# Reading a nanobody interface on biotin carboxyl carrier protein

The surface this nanobody covers is a patch of strands and loops on a bacterial biotin carboxyl carrier protein, a component of acetyl-CoA carboxylase. It mixes nonpolar side chains with serines and with charges of both signs.

Target sequence: MNLKIVKELLELIKNTDVVEIEWTPERIHIIRAAGQPDRTAARSREQEKSRAVQAEKPTVTVTSPLVGTFYRSASPETQPFVQVGDRVKKDQVLCVIEAMKLMNEIESQIDGVVTAILKQDGERVGYGDQLFIIEEL

Starting nanobody: QLQLVESGGGLVQAGGSMRLSCAASRNINYYTMGWHRQAPGKQRELVAKIFRKKTDYADSVKGRFTISRDNTKNTVYLQMNSLKVEDTAVYYCAAENGWIGETYWGQGTQVTVSS

This is the structural model for those sequences.
């Protein structure tokens, strides 16, 4: 267990309603106090541009609106629509979900940066499955 | 079901020009759209294809034919210039989605080039 990581996590969650965190290589599970919605993270302005990501900018999780098959590109031979680290604009296509031989575009709802892509080409997805995490600019 | 309807064929003199259109019943952005042709007694052959902004042409038509598309009308075009008698064929519009692996075909439109 890396104590440096634990210390940094404890500082991030102080003054929040988090009561339990489960950390694994595959996921983070966070439990918050009952009866209160999560508050937006406090926006601290550290002076380094490389630390602007730690200003806890708002994020959006992009979820699947339907059951189908996830693809990161328009065809097997083209480049992905986006990669982790790409800046995206509102209404920019992030992926397609094939359902009943129809290609359904999934678009970003905000201007932001793709920080995670949670599915792979050919992976089946269900309604509400998480697809992308986008950090607002 | 994707439906494809070709139009614009007919009779034209050698050296002339003609524009074929292929109207699709829904969004074609995720399909490789193509024109194929089949002369009597011959196998159907690819003439041109387009996927988004990337185009490809058969050697026999390079420099003479131009494929293009209008996404707002879900329509693909084949501009045929400097037509030759050997361009005479039934021209078919095709749509292929590489993830699904299926090809949809139009009914075809006749192009006849007279000398």
């Amino acid at each position: 267990m890396n104590l440096k990581i634990v210390k940094e996590l404890l500082e991030l969650i102080k003054n929040t309603d988090v009561v339990e965190i489960e950390w694994t290589p595959e996921r983070i599970h966070i439990i918050r106090a009952a009866g209160q919605p999560d508050r937006t993270a406090a926006r601290s302005r550290e002076q380094e541009k490389s630390r602007a990501v730690q200003a806890e900018k708002p994020t959006v999780t992009v979820t699947s609106p339907l059951v189908g098959t996830f693809y990161r590109s328009a065809s097997p031979e083209t480049q992905p629509f986006v990669q982790v680290g790409d800046r995206v604009k509102k209404d920019q296509v992030l992926c397609v979900i094939e359902a009943m031989k129809l290609m359904n575009e999934i678009e970003s709802q905000i201007d932001g940066v793709v920080t995670a892509i949670l599915k792979q080409d050919g992976e089946r997805v269900g309604y509400g499955d998480q697809l992308f995490i986008i950090e607002e600019l | 079901q994707l439906q494809l309807v070709e139009s614009g064929g007919g009779l034209v003199q050698a050296g002339g020009s003609m524009r074929l259109s292929c109207a699709a019943s829904r969004n074609i952005n995720y399909y490789t759209m193509g024109w194929h042709r089949q002369a009597p007694g011959k196998q159907r052959e690819l003439v041109a294809k387009i996927f988004r902004k990337k185009t490809d042409y058969a050697d026999s038509v390079k420099g003479r034919f131009t494929i293009s598309r209008d996404n707002t009308k879900n329509t693909v075009y084949l501009q045929m210039n400097s037509l030759k008698v050997e361009d005479t064929a039934v021209y078919y519009c095709a749509a292929e989605n590489g993830w699904i692996g299926e090809t949809y075909w139009g009914q075809g439109t006749q192009v006849t080039v007279s000398s």

Numbering runs sequentially along each chain, without an antibody scheme. The target's strands contribute Y71, V96, E98, L102, M103 and E105, and its loops add S73 through T78, F81, V93, K101 and D121. The binder starts out meeting them with R26 and Y30 in CDR1, F51 and R52 in CDR2, and W99, I100 and E102 in CDR3.

Each round mutates the current lead, the best binder so far. All structures and outcomes here are model predictions, and experiments might show something different.

## The CDR loops and the target's charged residues

What happens when the starting nanobody receives Y30W+E102L?

The pair is computed to be strongly unfavorable, and the starting design remains the current lead. Binder Y30 rests against target A74, F81, V96, M103 and E105 and hydrogen-bonds to E105, while binder E102 forms a salt bridge with target K101. The variant has no reliable bound structure. Tryptophan may fit the tyrosine's site poorly, and leucine cannot form a salt bridge, but this round cannot separate their effects.

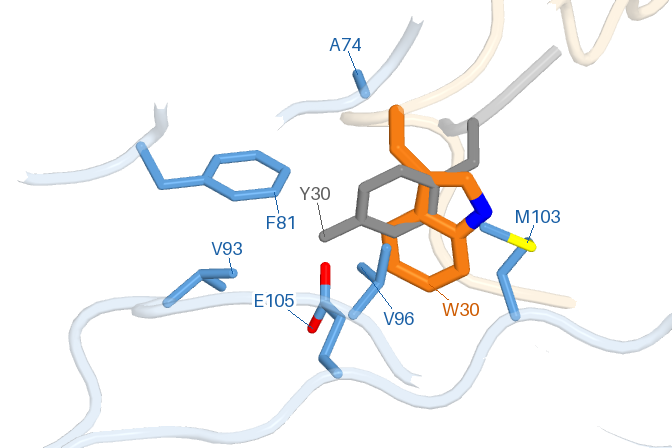
Y30W near target A74, F81, V96, M103 and E105, with the old side chain gray, the new one orange and target residues blue. In every panel, a dashed line is a polar contact in that particular model; the discussion ignores those that don't recur across predictions.

How does N29K+R52Q, spanning CDR1 and CDR2, fare?

This combination is computed to be favorable, and both mutations are carried forward. Binder N29 only grazes target E105, whereas the longer, positively charged K29 lies against it and forms a salt bridge. At binder position 52, glutamine keeps just a trace of arginine's contact with target A74. The new charge pair is a plausible source of the gain, though neither mutation is tested alone.

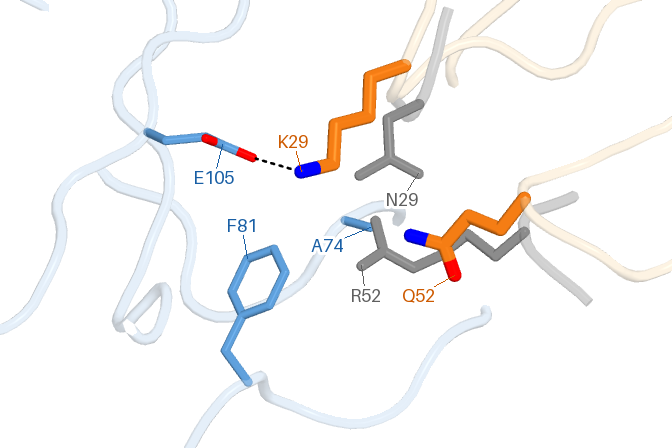
N29K+R52Q with target A74, F81 and E105.

What does G98L do in CDR3?

Adding the side chain is computed to be favorable, so L98 joins the current lead. The glycine hardly reaches target P76, but leucine settles against both P76 and E77. It probably helps by covering the proline ring and the nonpolar part of the glutamate side chain.

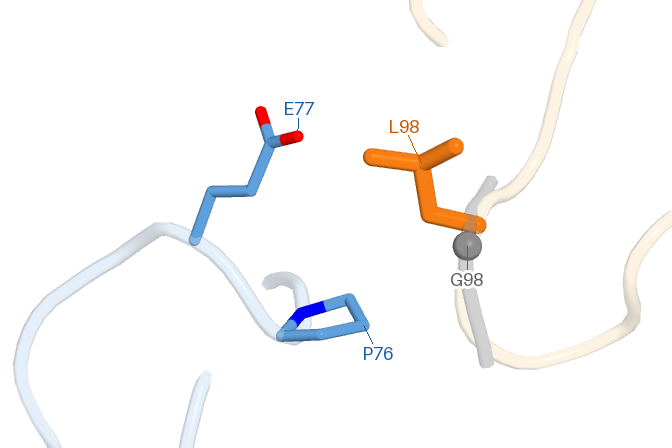
G98L beside target P76 and E77.

## The aromatic side chains of CDR1 and CDR3

How does the current lead respond to Y30A+W99F?

The result is computed to be very unfavorable, and neither mutation is kept. Binder W99 contacts target Y71, S75, P76, M103 and D121 and hydrogen-bonds to the backbone of S73. Phenylalanine has no side-chain donor for that bond, and alanine at binder position 30 lacks both ring and hydroxyl. Either loss could matter, and the variant cannot be placed on the target with confidence.

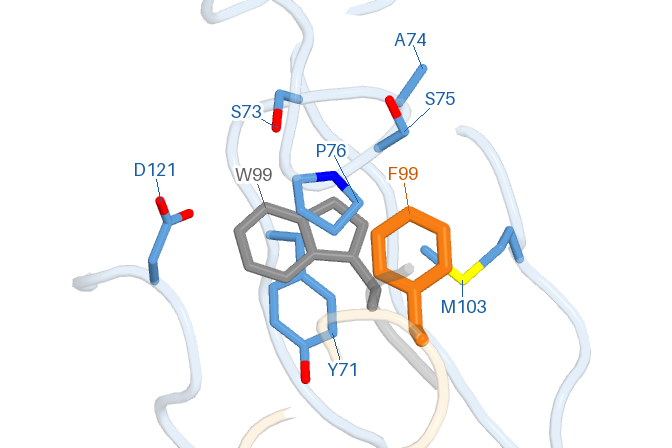
W99F among target Y71, S73, S75, P76, M103 and D121.

What follows from Y31D in CDR1?

Aspartate here is computed to be favorable and enters the current lead. Binder Y31 only brushes target K101, and D31 has no steady target contact. Elsewhere, binder L98 gains contact with target S75, while binder R26 and I100 lose touch with target L102 and M103, respectively. These shifts do not clearly explain the gain, although longer-range attraction between the aspartate and target K101 is one possibility.

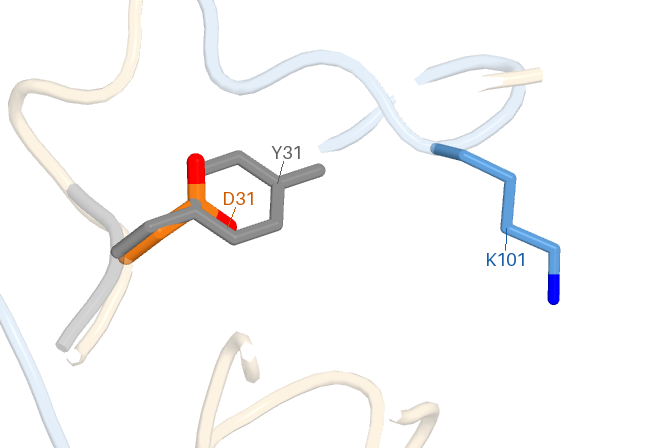
Y31D with target K101.

What is the effect of placing polar side chains in both loops with Y30R+W99N?

It is computed to be strongly unfavorable, leaving the current lead unchanged. No dependable binding arrangement emerges. Arginine and asparagine can both donate hydrogen bonds, but they probably cannot reproduce the broad ring contacts around target F81 and Y71. The share due to each mutation is unknown.

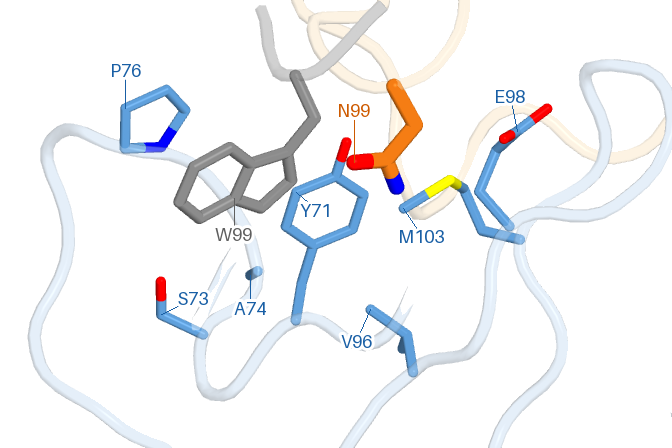
W99N, overlaid on the earlier design's pose, near target Y71, S73, P76 and M103.

How does W99V perform alone?

Valine is computed to be highly unfavorable and is not adopted. The variant's position on the target is uncertain, so its contacts cannot be read. Valine is nonpolar, but it is probably too short to span target Y71, P76 and D121 as tryptophan does, and its side chain cannot bond to the S73 backbone.

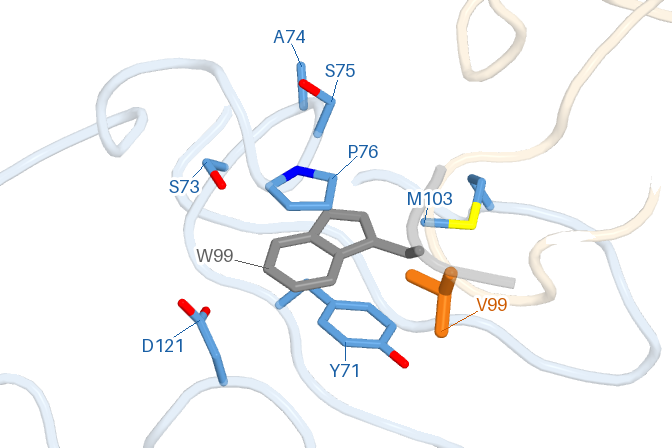
W99V, superimposed on the earlier design's pose, with target Y71, S73, P76 and D121.

And what about W99Y?

This exchange is computed to be roughly neutral, and the current lead keeps W99. Tyrosine preserves the contacts with target Y71, S75 and P76 and the hydrogen bond to the S73 backbone. It loses target D121 but adds packing against S73 and M103 and a bond to the S75 backbone, while binder L98 loses target S75. Taken with the valine result, this suggests that the site suits a large aromatic ring bearing a hydrogen-bond donor.

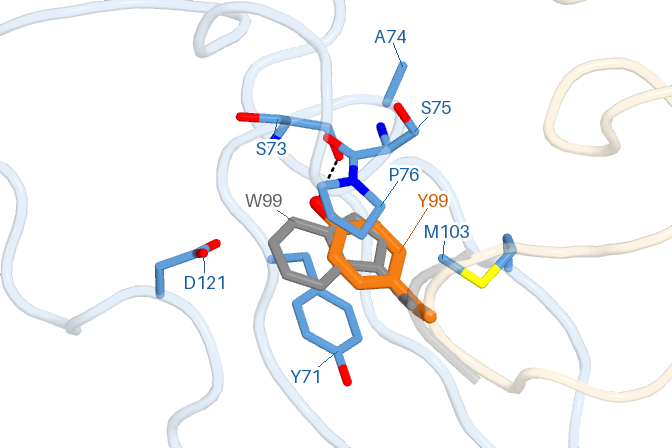
W99Y among target Y71, S73, S75, P76, M103 and D121.

## Around target P76 and F81

Where does L98P leave the design?

Proline is computed to make little difference, so L98 stays. Leucine touches target S75, P76 and E77, whereas proline reaches only S75. Binder N97 also gains contact with target M103, and binder F51 loses target T78. The added contact or a stiffer CDR3 might offset the losses, but the contacts alone do not settle it.

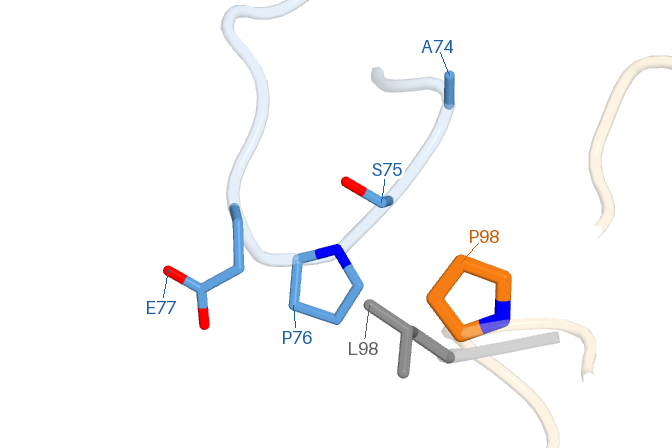
L98P beside target A74, S75, P76 and E77.

What comes of Y30N as a single mutation?

The change is computed to be strongly unfavorable, and the current lead retains Y30. This round isolates position 30, although it yields no trustworthy complex. Asparagine is polar like tyrosine's hydroxyl, yet it is probably too small to cover target A74, F81, V96 and M103 while also reaching E105.

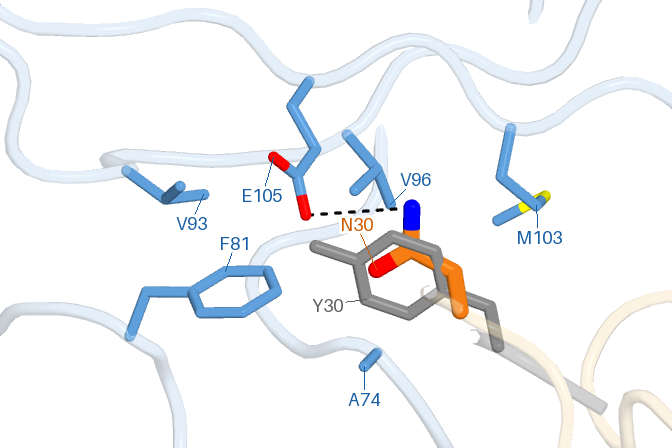
Y30N among target A74, F81, V96, M103 and E105.

## CDR3 between target Y71 and K101

How does I100F compare with the current lead?

Phenylalanine is computed to be unfavorable, so isoleucine is retained. Both side chains lie against target E98 and K101, and binder W99 even gains packing against target S73 in the variant. The contacts therefore do not explain the decline. A rigid ring may simply fit these charged neighbors less comfortably than a compact, branched side chain.

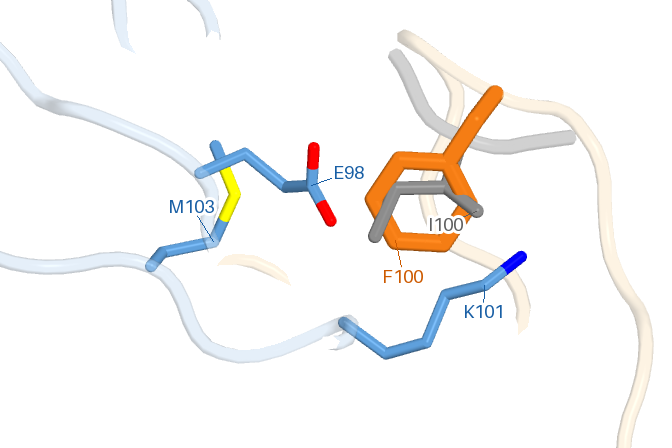
I100F with target E98, K101 and M103.

What happens when adjacent residues change in W99Y+I100P?

Together they are computed to be very unfavorable, and both are set aside. No confident placement shows whether the contacts around target Y71, E98 and K101 survive. Because W99Y alone is about neutral, suspicion falls on I100P or on its pairing with tyrosine. Proline restricts the backbone and removes an amide hydrogen, which could distort this part of CDR3.

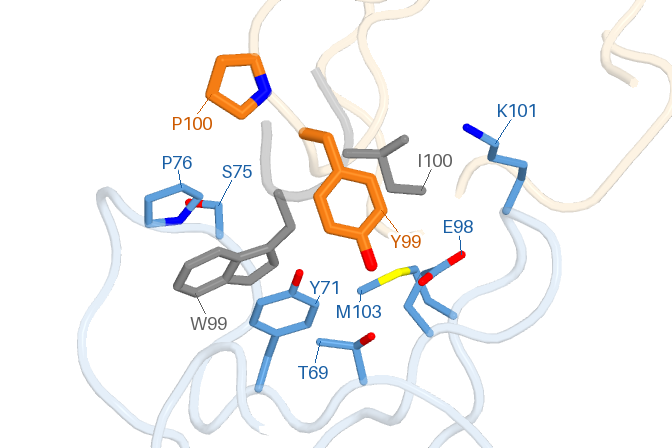
W99Y+I100P, laid over the earlier design's pose, near target Y71, P76, E98 and K101.

What does W99S do at the same site?

Serine is computed to be highly unfavorable, and the current lead stands. The model finds no convincing complex. Serine carries a hydroxyl, as tyrosine does, so their different outcomes suggest that hydrogen-bonding ability is insufficient without a ring to lie against target Y71 and P76.

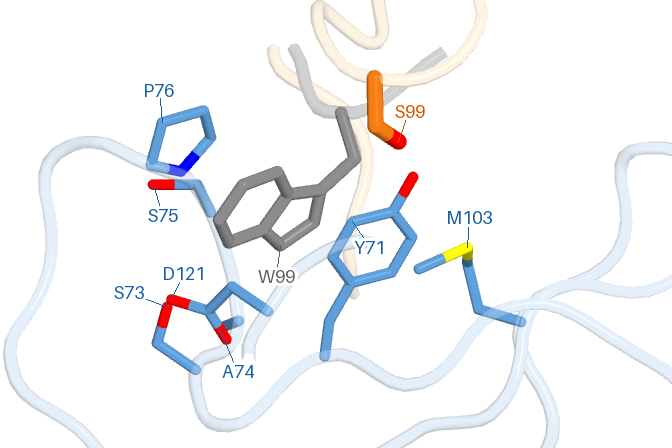
W99S, overlaid on the earlier design's pose, with target Y71, S73, S75, P76 and D121.

## CDR1 and CDR3 side by side

How does D31I+L98P fare?

This pair is computed to be strongly unfavorable and is not carried forward. Neither aspartate nor isoleucine at binder position 31 holds a steady target contact, and P98 again keeps target S75 while losing P76 and E77. Binder R26 regains target L102, and binder W99 adds a hydrogen bond to the backbone of target A74.

These contacts do not account for so large a drop. Since L98P alone is about neutral, D31I or the combination is implicated, perhaps through the lost charge or an altered loop shape.

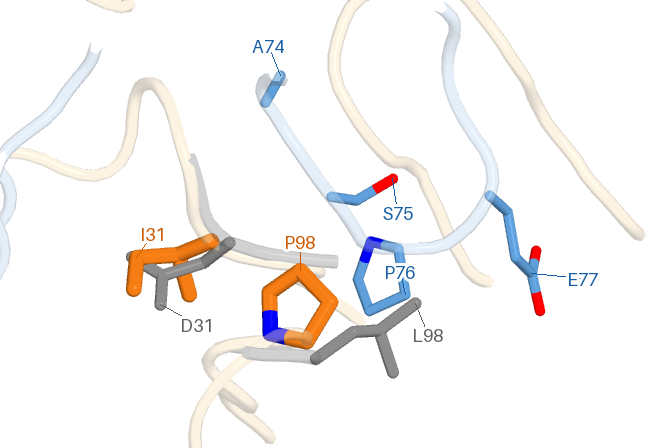
D31I+L98P with target A74, S75, P76 and E77.

What is the outcome of Y30F+N97L?

The two mutations are computed to be unfavorable, and the current lead is kept. Binder F30 still contacts target A74, V96, M103 and E105, but it loses F81 and the hydrogen bond to E105. Binder N97 only skims target M103, whereas L97 rests against target K101. Binder R26 also picks up target L102, and binder Y104 hydrogen-bonds to target K101. Losing the hydroxyl at position 30 is a plausible cost, but N97L may contribute too.

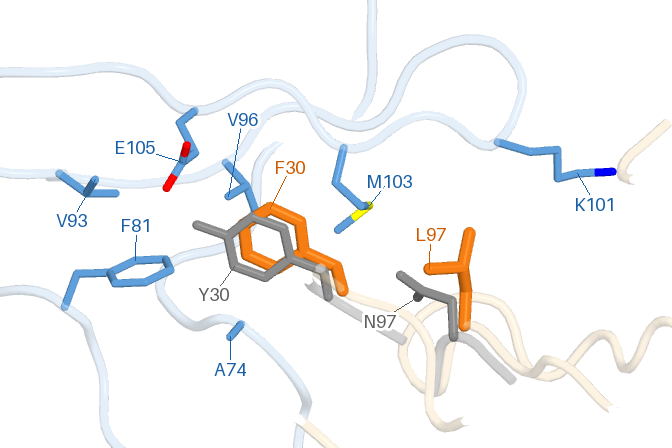
Y30F+N97L among target A74, F81, V96, K101, M103 and E105.

## The whole interface

The best design of the series carries N29K+Y31D+R52Q+G98L. It is computed to be far more favorable than the start, and its interface is predicted with confidence.

Final nanobody: QLQLVESGGGLVQAGGSMRLSCAASRNIKYDTMGWHRQAPGKQRELVAKIFQKKTDYADSVKGRFTISRDNTKNTVYLQMNSLKVEDTAVYYCAAENLWIGETYWGQGTQVTVSS

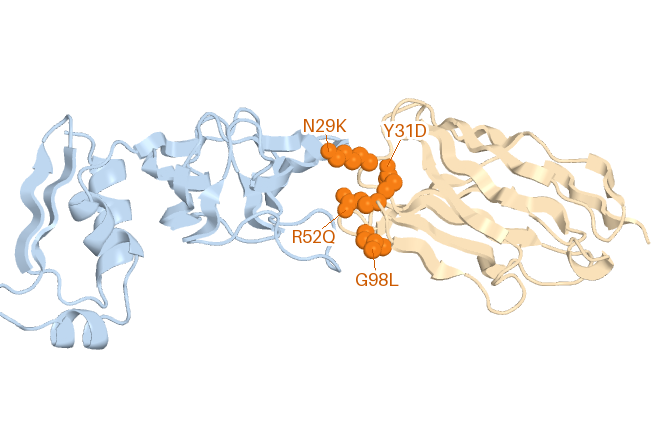
The whole final complex, with the target pale blue, the binder pale orange and side chains that differ from the start shown as orange spheres.

The predictions favor a binder built around aromatic residues at positions 30 and 99. Tyrosine at 30 covers the target's nonpolar patch of A74, F81, V96 and M103 and bonds to E105. Tryptophan or tyrosine at 99 lies against target Y71, S75 and P76 and bonds to the S73 backbone.

Around these, the favored design pairs binder K29 with target E105 and binder E102 with target K101, though neither salt bridge is tested in isolation. Binder F51 and L98 cover the target loop from A74 to T78, and proline is tolerated at 98 as a single change. The predictions also prefer isoleucine at binder position 100 and aspartate at 31, even though the aspartate has no steady contact.

They argue against small side chains at binder positions 30 and 99 and against phenylalanine at 100. On the less direct evidence of paired mutations, they also discourage proline at 100 and isoleucine at 31.